A tyrosine on a β-strand sits amid this binding site, with small hydrophobic side chains, exposed loop backbone and several arginines around it. It belongs to our target, the UPF0125 protein GCM10011403_17220 from Gammaproteobacteria.

Target sequence: MADQVLDNMSGIAVSVVYALPEKQDVRKVVVQPGTTAMGAILESQILSDHPELDADELKVGVFASLLDGRSRPLPAQYEVKSGDRLEIYRPLLIDPKQARLQRAKKRRS

We start from a helical, 80-residue minibinder: QNMLDRQLLEMKNDLRIMKRRGIDEDIYNELVATYKLAQELAKELKKGDASEEEQIELAQRFEAQYLLIGNAFDEFMAQQ

Here is the predicted structure of the unmutated complex.
């Protein structure tokens, strides 16, 4: 029974993406219907490879929308759909000016 | 703000080059969606009517799109 779940096409395929200044981490996961964005992120195991990310304070987007509890549900409440791309944003505690400076110095100087 | 427009132009040019050189269609389509999101975020940033906290979040999201396309471009060109 459990060994046939993937063959039944009952799974929901999503991507989890985390962009860094020199690379990006992209993971594809297949999850069960009803899985939340947070659940899919946890199943991807992406957080274990990026210790600066705190599961309790993730900033997560799904194309065009931040999962902020205002216009869209929080990551723990948003049920993923097939083809969703879940973007984890870097934790920025600095103003936009400093973030812009870091990018410009790194790549196109 | 001239910086946002320059970054958007850079992203658009990166997409044009990658498409001309035959990047995978599915990857290209995701990058186009990424670029369109960056355009929307830049529009919101230029309005300037969001709170300071919301402006920081918009800037974080814009930067993520910029990095995604820039990193994809660098990887694609390294494989040429």
């Amino acid at each position: 029974m459990a060994d046939q779940v993937l063959d039944n096409m009952s799974g929901i395929a999503v991507s989890v993406v985390y962009a860094l200044p020199e690379k990006q981490d992209v993971r594809k996961v297949v999850v069960q219907p009803g899985t939340t964005a947070m659940g899919a992120i946890l199943e991807s195991q992406i957080l274990s490879d990026h210790p600066e990310l705190d599961a309790d304070e993730l900033k997560v987007g799904v194309f065009a929308s931040l999962l902020d509890g205002r216009s869209r549900p929080l990551p723990a409440q948003y049920e993923v759909k097939s083809g969703d791309r879940l973007e984890i944003y870097r934790p920025l505690l600095i103003d936009p000016k400093q973030a812009r400076l870091q990018r410009a110095k790194k790549r196109r100087s | 703000q001239n910086m946002l427009d320059r970054q958007l132009l850079e992203m658009k040019n990166d997409l044009r080059i990658m498409k001309r050189r035959g990047i995978d269609e599915d990857i290209y389509n995701e990058l186009v969606a990424t670029y369109k999101l960056a355009q929307e975020l830049a529009k919101e940033l230029k309005k300037g009517d969001a709170s300071e906290e919301e402006q920081i979040e918009l800037a974080q999201r814009f930067e993520a799109q910029y990095l995604l396309i820039g990193n994809a471009f660098d990887e694609f060109m390294a494989q040429q």

Every structure here is predicted, and every verdict on binding is computed from those models, not measured. All mutations are in the binder, and each variant faces the current lead, the best design so far.

## Position 70

Binder Gly70, on helix 3, only grazes target Arg103 and Arg107. What does a small polar side chain, p.Gly70Ser, do here?

The variant scores below the starting design and cannot be placed reliably on the target. Space may be tight, but such faint contacts explain little.

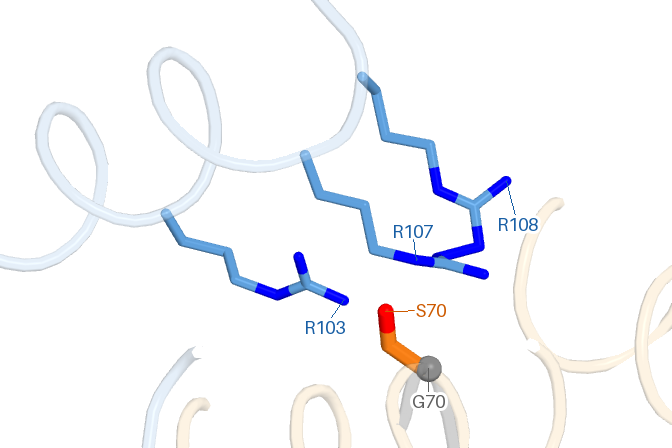
p.Gly70Ser overlaid on the earlier pose, with the old residue gray, the new one orange, and target Arg103, Arg107 and Arg108 blue. The close-ups each come from a single predicted structure, whose polar contacts are dashed; a bond that most other predictions lack is treated as absent in the text.

## Position 33

On helix 2, binder Ala33 rests against target Phe63. How does the longer side chain of p.Ala33Met fare?

It scores below the starting design, which remains the current lead. No dependable pose emerges to show why.

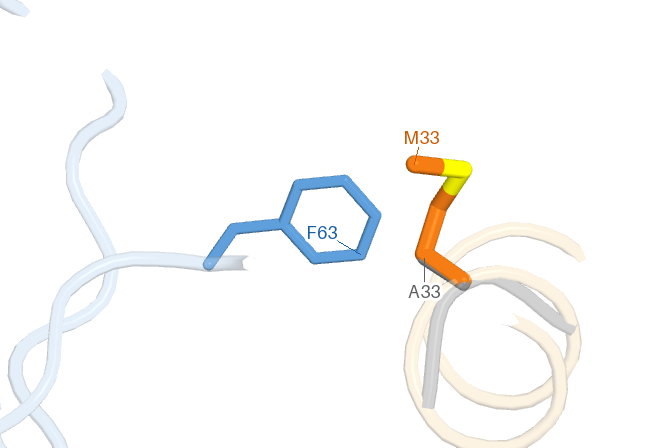
p.Ala33Met overlaid on the earlier pose, beside target Phe63.

## Positions 10, 30, 33 and 71

Binder Glu10 has no steady partner, Glu30 brushes target Arg85, and Ala33 meets target Phe63. Binder Asn71 hydrogen-bonds to the backbone of target Leu20 and Lys23 and lies against Lys23 and Gln24. What if we combine p.Glu10Asp, p.Glu30Gln, p.Ala33Met and p.Asn71His?

Together they score far above the starting design, and all four carry forward. Asp10 forms a salt bridge with target Arg108, Gln30 makes no steady contact, and Met33 stays on target Phe63. His71 keeps both backbone bonds and also reaches target Glu22, while binder Gln65 gains a hydrogen bond to target Arg85.

The histidine ring may cover the loop more fully, but no single mutation can take the credit. Notice that methionine, a setback alone, is tolerated in this company.

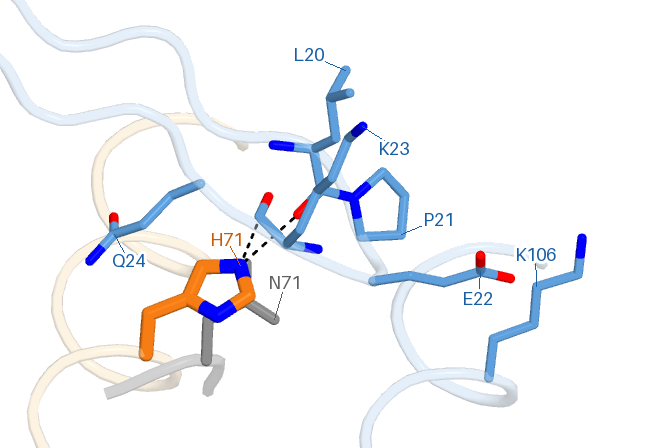
p.Asn71His beside target Leu20 through Gln24.

## Position 63

Binder Glu63 forms a salt bridge with target Arg90. What happens when p.Glu63Asp keeps the charge but removes one methylene?

The variant scores far below the current lead. The bridge survives and others appear elsewhere, but binder Arg61 loses contact with target Leu66. Perhaps the shorter acid makes the helix shift to reach its partner.

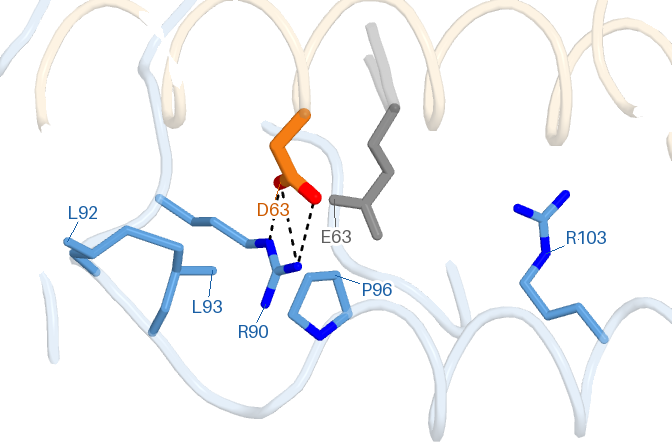
p.Glu63Asp with target Arg90, Leu92 and Arg103.

## Position 71

Binder His71 bonds to the backbone of target Leu20 and Lys23 and touches Glu22 through Gln24. How does this loop receive an acid, p.His71Asp?

The score falls far below the current lead's, with no trustworthy pose. Unlike histidine and asparagine, charged aspartate has no side-chain hydrogen-bond donor, which this backbone may need.

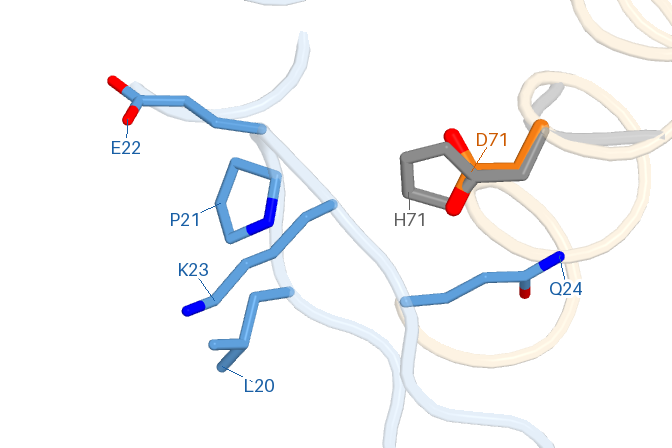
p.His71Asp overlaid on the earlier pose, near target Leu20 through Gln24.

## Positions 3, 63, 65 and 71

Binder Met3 touches target Leu101, Glu63 pairs with target Arg90, Gln65 hydrogen-bonds to target Arg85 and Glu87, and His71 holds the loop. Where do p.Met3Asn, p.Glu63Leu, p.Gln65Arg and p.His71Tyr take us?

This variant scores far below the current lead, and its placement is uncertain. Disturbing three polar contact points at once is a plausible cause, though we cannot divide the blame.

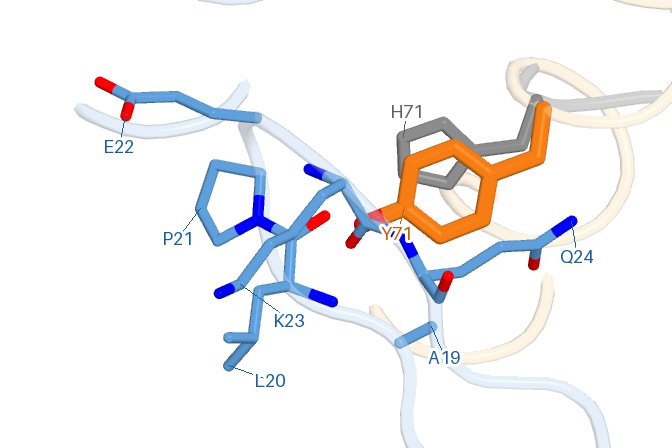
p.His71Tyr overlaid on the earlier pose, near target Ala19 through Gln24.

## Positions 14 and 61

Binder Asp14 pairs with target Arg107 and Arg108. Binder Arg61 bonds to the backbone of target Ala64 and leans on Leu66 and Tyr89. What follows from p.Asp14Tyr with p.Arg61Thr?

The pair scores far below the current lead and yields no convincing complex. The lost negative charge, threonine's short reach, or both could be responsible.

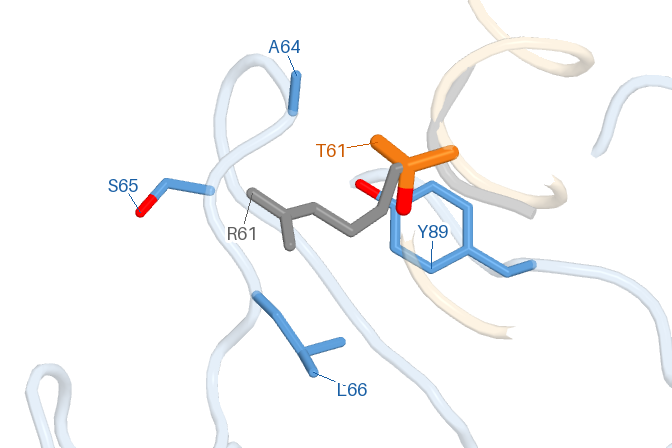
p.Arg61Thr overlaid on the earlier pose, with target Ala64, Leu66 and Tyr89.

## Position 65

Binder Gln65 touches target Ala64 while bonding to Arg85 and Glu87. What does p.Gln65Arg do by itself?

Alone, it scores far below the current lead, without a settled pose. A neutral amide can serve a base and an acid together, whereas arginine probably crowds or repels target Arg85.

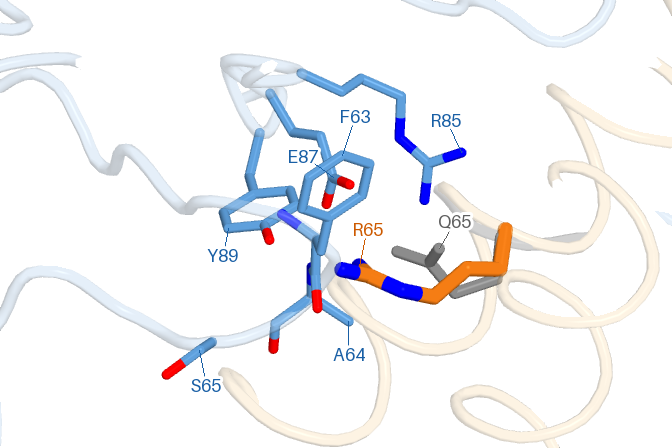
p.Gln65Arg overlaid on the earlier pose, with target Ala64, Arg85 and Glu87.

## Positions 14 and 71

Recall binder Asp14 with its two target arginines, and binder His71 on the loop backbone. What would you expect of p.Asp14Trp plus p.His71Ser?

They score far below the current lead, and the model finds no reliable arrangement. Tryptophan cannot form salt bridges and serine may be too short for the loop; either could matter.

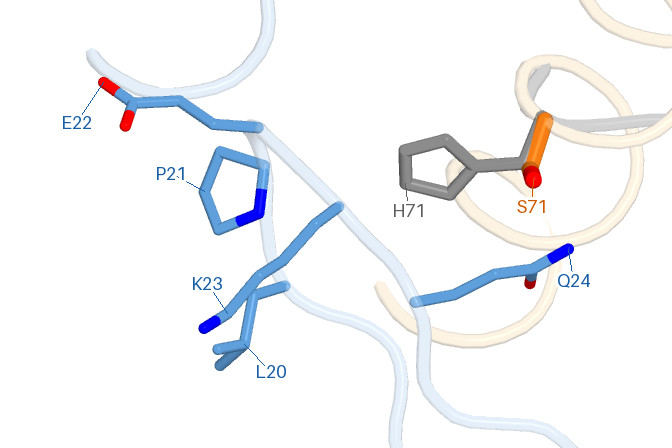
p.His71Ser overlaid on the earlier pose, beside target Leu20 through Gln24.

## Positions 7 and 37

Binder Gln7 touches target Ala104, and binder Leu37 covers target Phe63 and Ala64. How do p.Gln7Glu and p.Leu37Phe compare?

This variant scores above the current lead and replaces it. Glu7 forms a salt bridge with target Arg100, Phe37 keeps leucine's partners, and binder Glu57 gains a bridge to target Arg70. Charge pairing and aromatic packing may both help, but neither is tested alone.

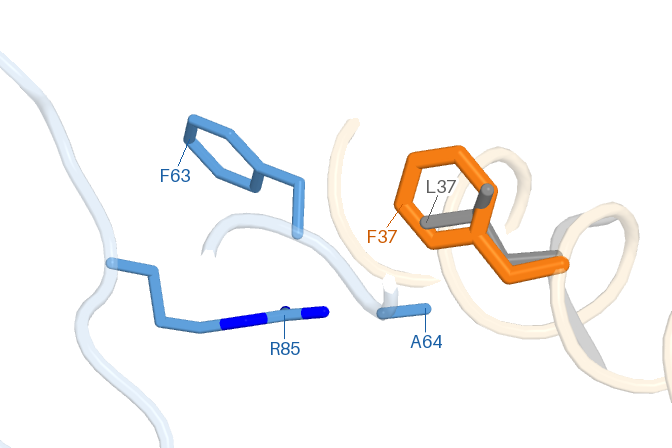
p.Leu37Phe with target Phe63, Ala64 and Arg85.

## Position 63 again

Binder Glu63 now pairs with both target Arg90 and Arg103. Aromatic rings can stack on arginine, so what about p.Glu63Phe?

It scores far below the current lead, leaving the pose in doubt. Any stacking apparently fails to replace two salt bridges.

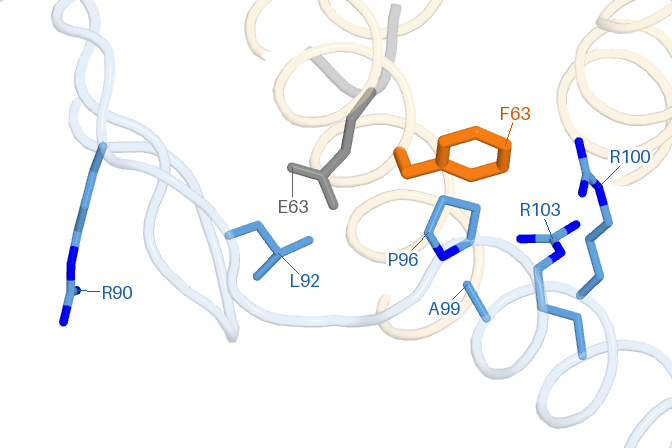
p.Glu63Phe among target Arg90, Leu92 and Arg103.

## Positions 65 and 66

Binder Gln65 links target Arg85 and Glu87, while binder Tyr66 lies against target Arg103 and hydrogen-bonds to Arg107. What comes of shrinking both, with p.Gln65Thr and p.Tyr66Ala?

The result scores far below the current lead and has no dependable pose. The smaller side chains probably fall short of their partners, although the two effects cannot be separated.

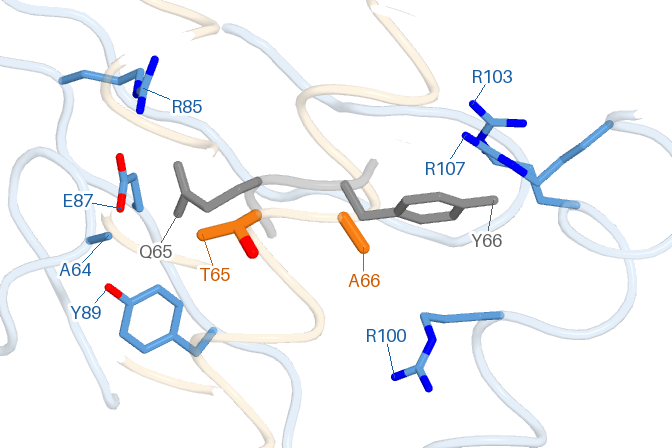
p.Gln65Thr and p.Tyr66Ala with target Arg85, Glu87, Arg103 and Arg107.

## Positions 4, 14, 57 and 67

Binder Leu4 touches target Arg100, Asp14 pairs with target Arg107, and Glu57 with target Lys59 and Arg70. Binder Leu67 nestles against target Ala19, Leu20, Pro21 and Arg103. How do p.Leu4Gln, p.Asp14Trp, p.Glu57Asp and p.Leu67Trp fare together?

They score far below the current lead. Gln4 and Trp14 have no steady partners, Asp57 loses target Arg70, and Trp67 trades target Arg103 for Arg90. The missing salt bridges may outweigh anything the larger ring adds.

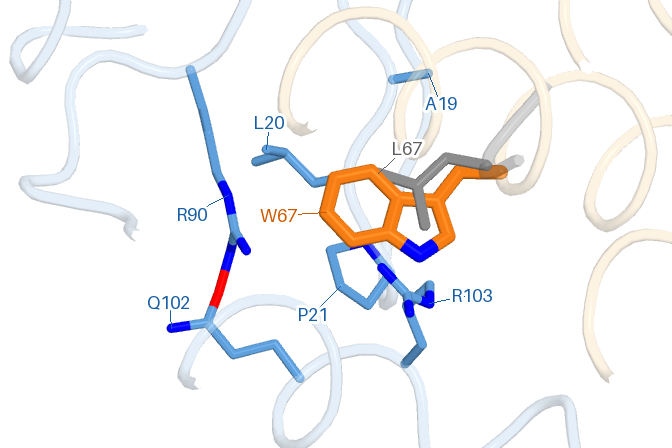
p.Leu67Trp with target Ala19, Leu20, Pro21 and Arg90.

## Positions 37 and 63

Binder Phe37 covers target Phe63 and Ala64, and binder Glu63 engages target Arg90 and Arg103. What if the acid changes places, through p.Phe37Glu and p.Glu63Val?

The variant scores far below the current lead, with no clear placement. Both look like mismatches: a charge faces a hydrophobic patch, and a hydrocarbon faces two arginines.

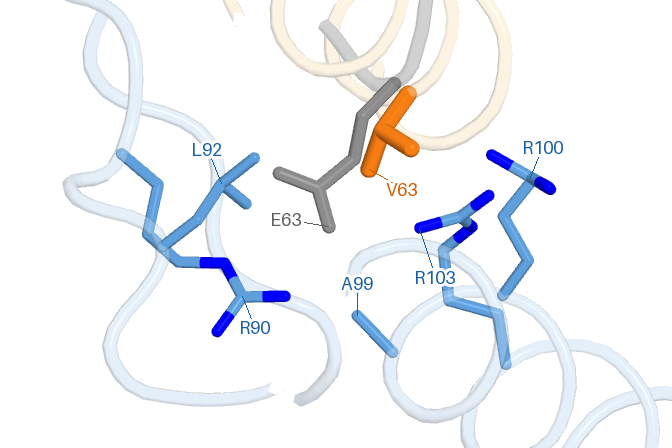
p.Glu63Val overlaid on the earlier pose, near target Arg90 and Arg103.

## Positions 10, 34, 67 and 68

Binder Asp10 grazes target Arg107, and Thr34 hydrogen-bonds to target Arg85. Binder Leu67 covers target Ala19 through Pro21, and Leu68 meets target Val17 and Arg85. What is your guess for p.Asp10Glu, p.Thr34Val, p.Leu67Arg and p.Leu68Tyr?

This set scores far below the current lead and gives no reliable complex. Arginine on a nonpolar patch near target Arg103 is one suspect, and the lost threonine hydroxyl is another.

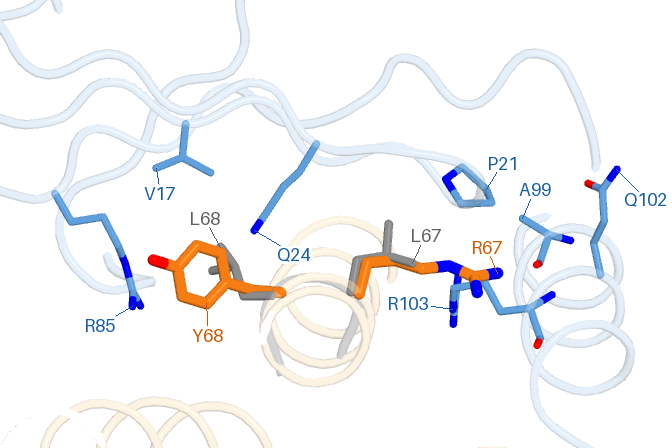
p.Leu67Arg and p.Leu68Tyr overlaid on the earlier pose, with target Val17, Pro21, Arg85 and Arg103.

## Position 53

Binder Glu53 makes only glancing contact with target Lys59. Does removing its charge, with p.Glu53Gln, matter?

It does: the variant scores above the current lead and takes over. Gln53 still just skims that lysine, and binder Met3 loses target Leu101, so the contacts do not explain the gain.

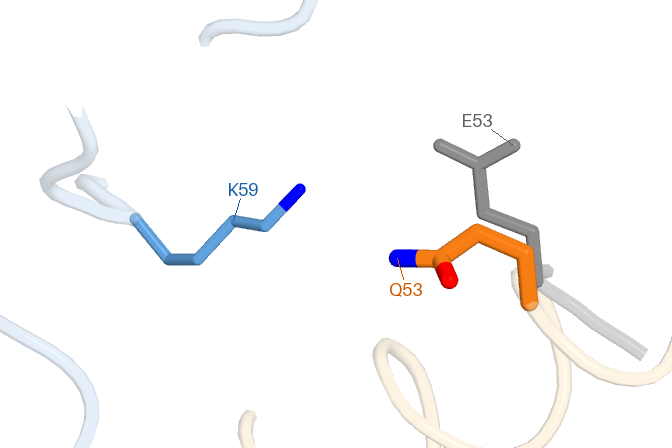
p.Glu53Gln near target Lys59.

## Position 71 again

Binder His71 still bonds to the backbone of target Leu20 and Lys23. With target Glu22 nearby, how does a base, p.His71Lys, perform?

Lysine scores far below the current lead, and no firm pose appears. It can donate hydrogen bonds, but may be too long and flexible to fit as histidine and asparagine do.

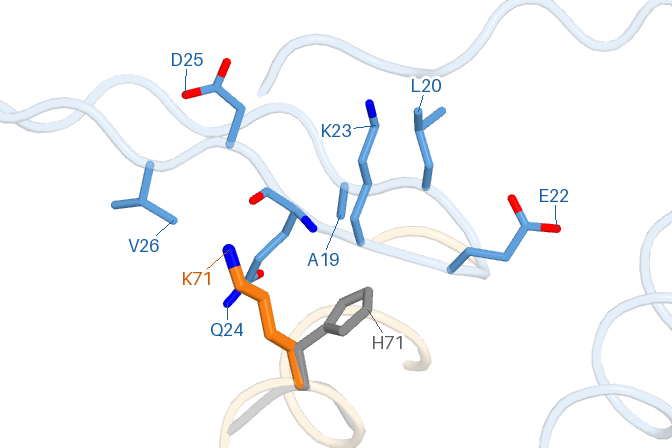
p.His71Lys with target Leu20, Glu22, Lys23 and Gln24.

## Position 64

Binder Ala64 touches target Tyr89, our opening tyrosine. What does the added bulk of p.Ala64Leu bring?

The variant scores above the current lead and is kept. Leu64 retains target Tyr89 and reaches Ala19 and Glu87, probably filling spare room over the strands. Elsewhere, binder His71 regains target Glu22, while binder Ala59 and Gln65 lose some packing.

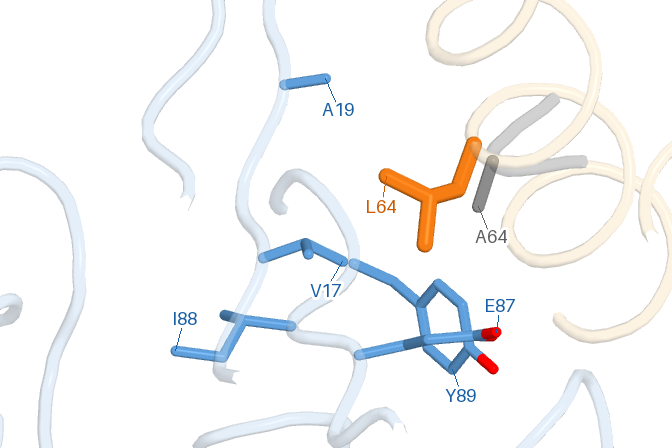
p.Ala64Leu with target Ala19, Glu87 and Tyr89.

## What the target asks for

That variant is the overall best, scoring far above the start with a confidently predicted interface. It carries p.Gln7Glu, p.Glu10Asp, p.Glu30Gln, p.Ala33Met, p.Leu37Phe, p.Glu53Gln, p.Ala64Leu and p.Asn71His.

Its sequence: QNMLDRELLDMKNDLRIMKRRGIDEDIYNQLVMTYKFAQELAKELKKGDASEQEQIELAQRFELQYLLIGHAFDEFMAQQ

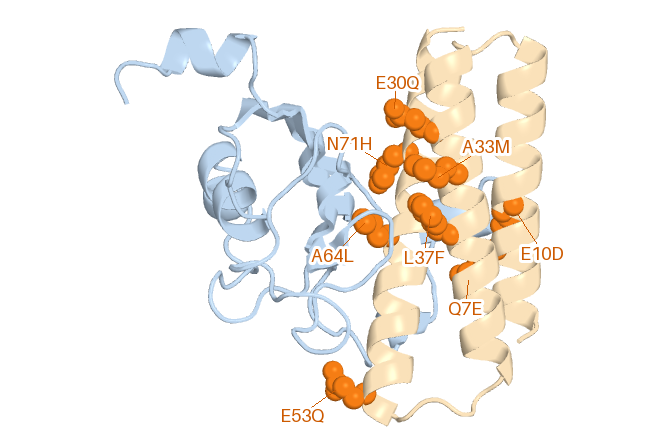
The final complex, with the target pale blue, the binder pale orange and the mutated side chains as orange spheres.

The predictions favor an interface carried by binder helix 3, with leucines at 64, 67 and 68 covering target Tyr89, Ala19, Pro21 and Val17. On helix 2, Met33 and Phe37 add hydrophobic cover for target Phe63, though the methionine does not help alone.

Around this core, they favor polar side chains of the right reach: histidine at binder 71 for the loop backbone, glutamine at 65 for target Arg85 and Glu87, and glutamate at 63 for target Arg90. The best model also keeps binder Arg61 against target Tyr89, and acids at binder 14, 57 and 74 facing the target's basic residues, with neutral glutamine preferred at 53.

The clearest things to avoid, each predicted to weaken binding by itself, are serine at binder 70, aspartate or phenylalanine at 63, arginine at 65, and aspartate or lysine at 71.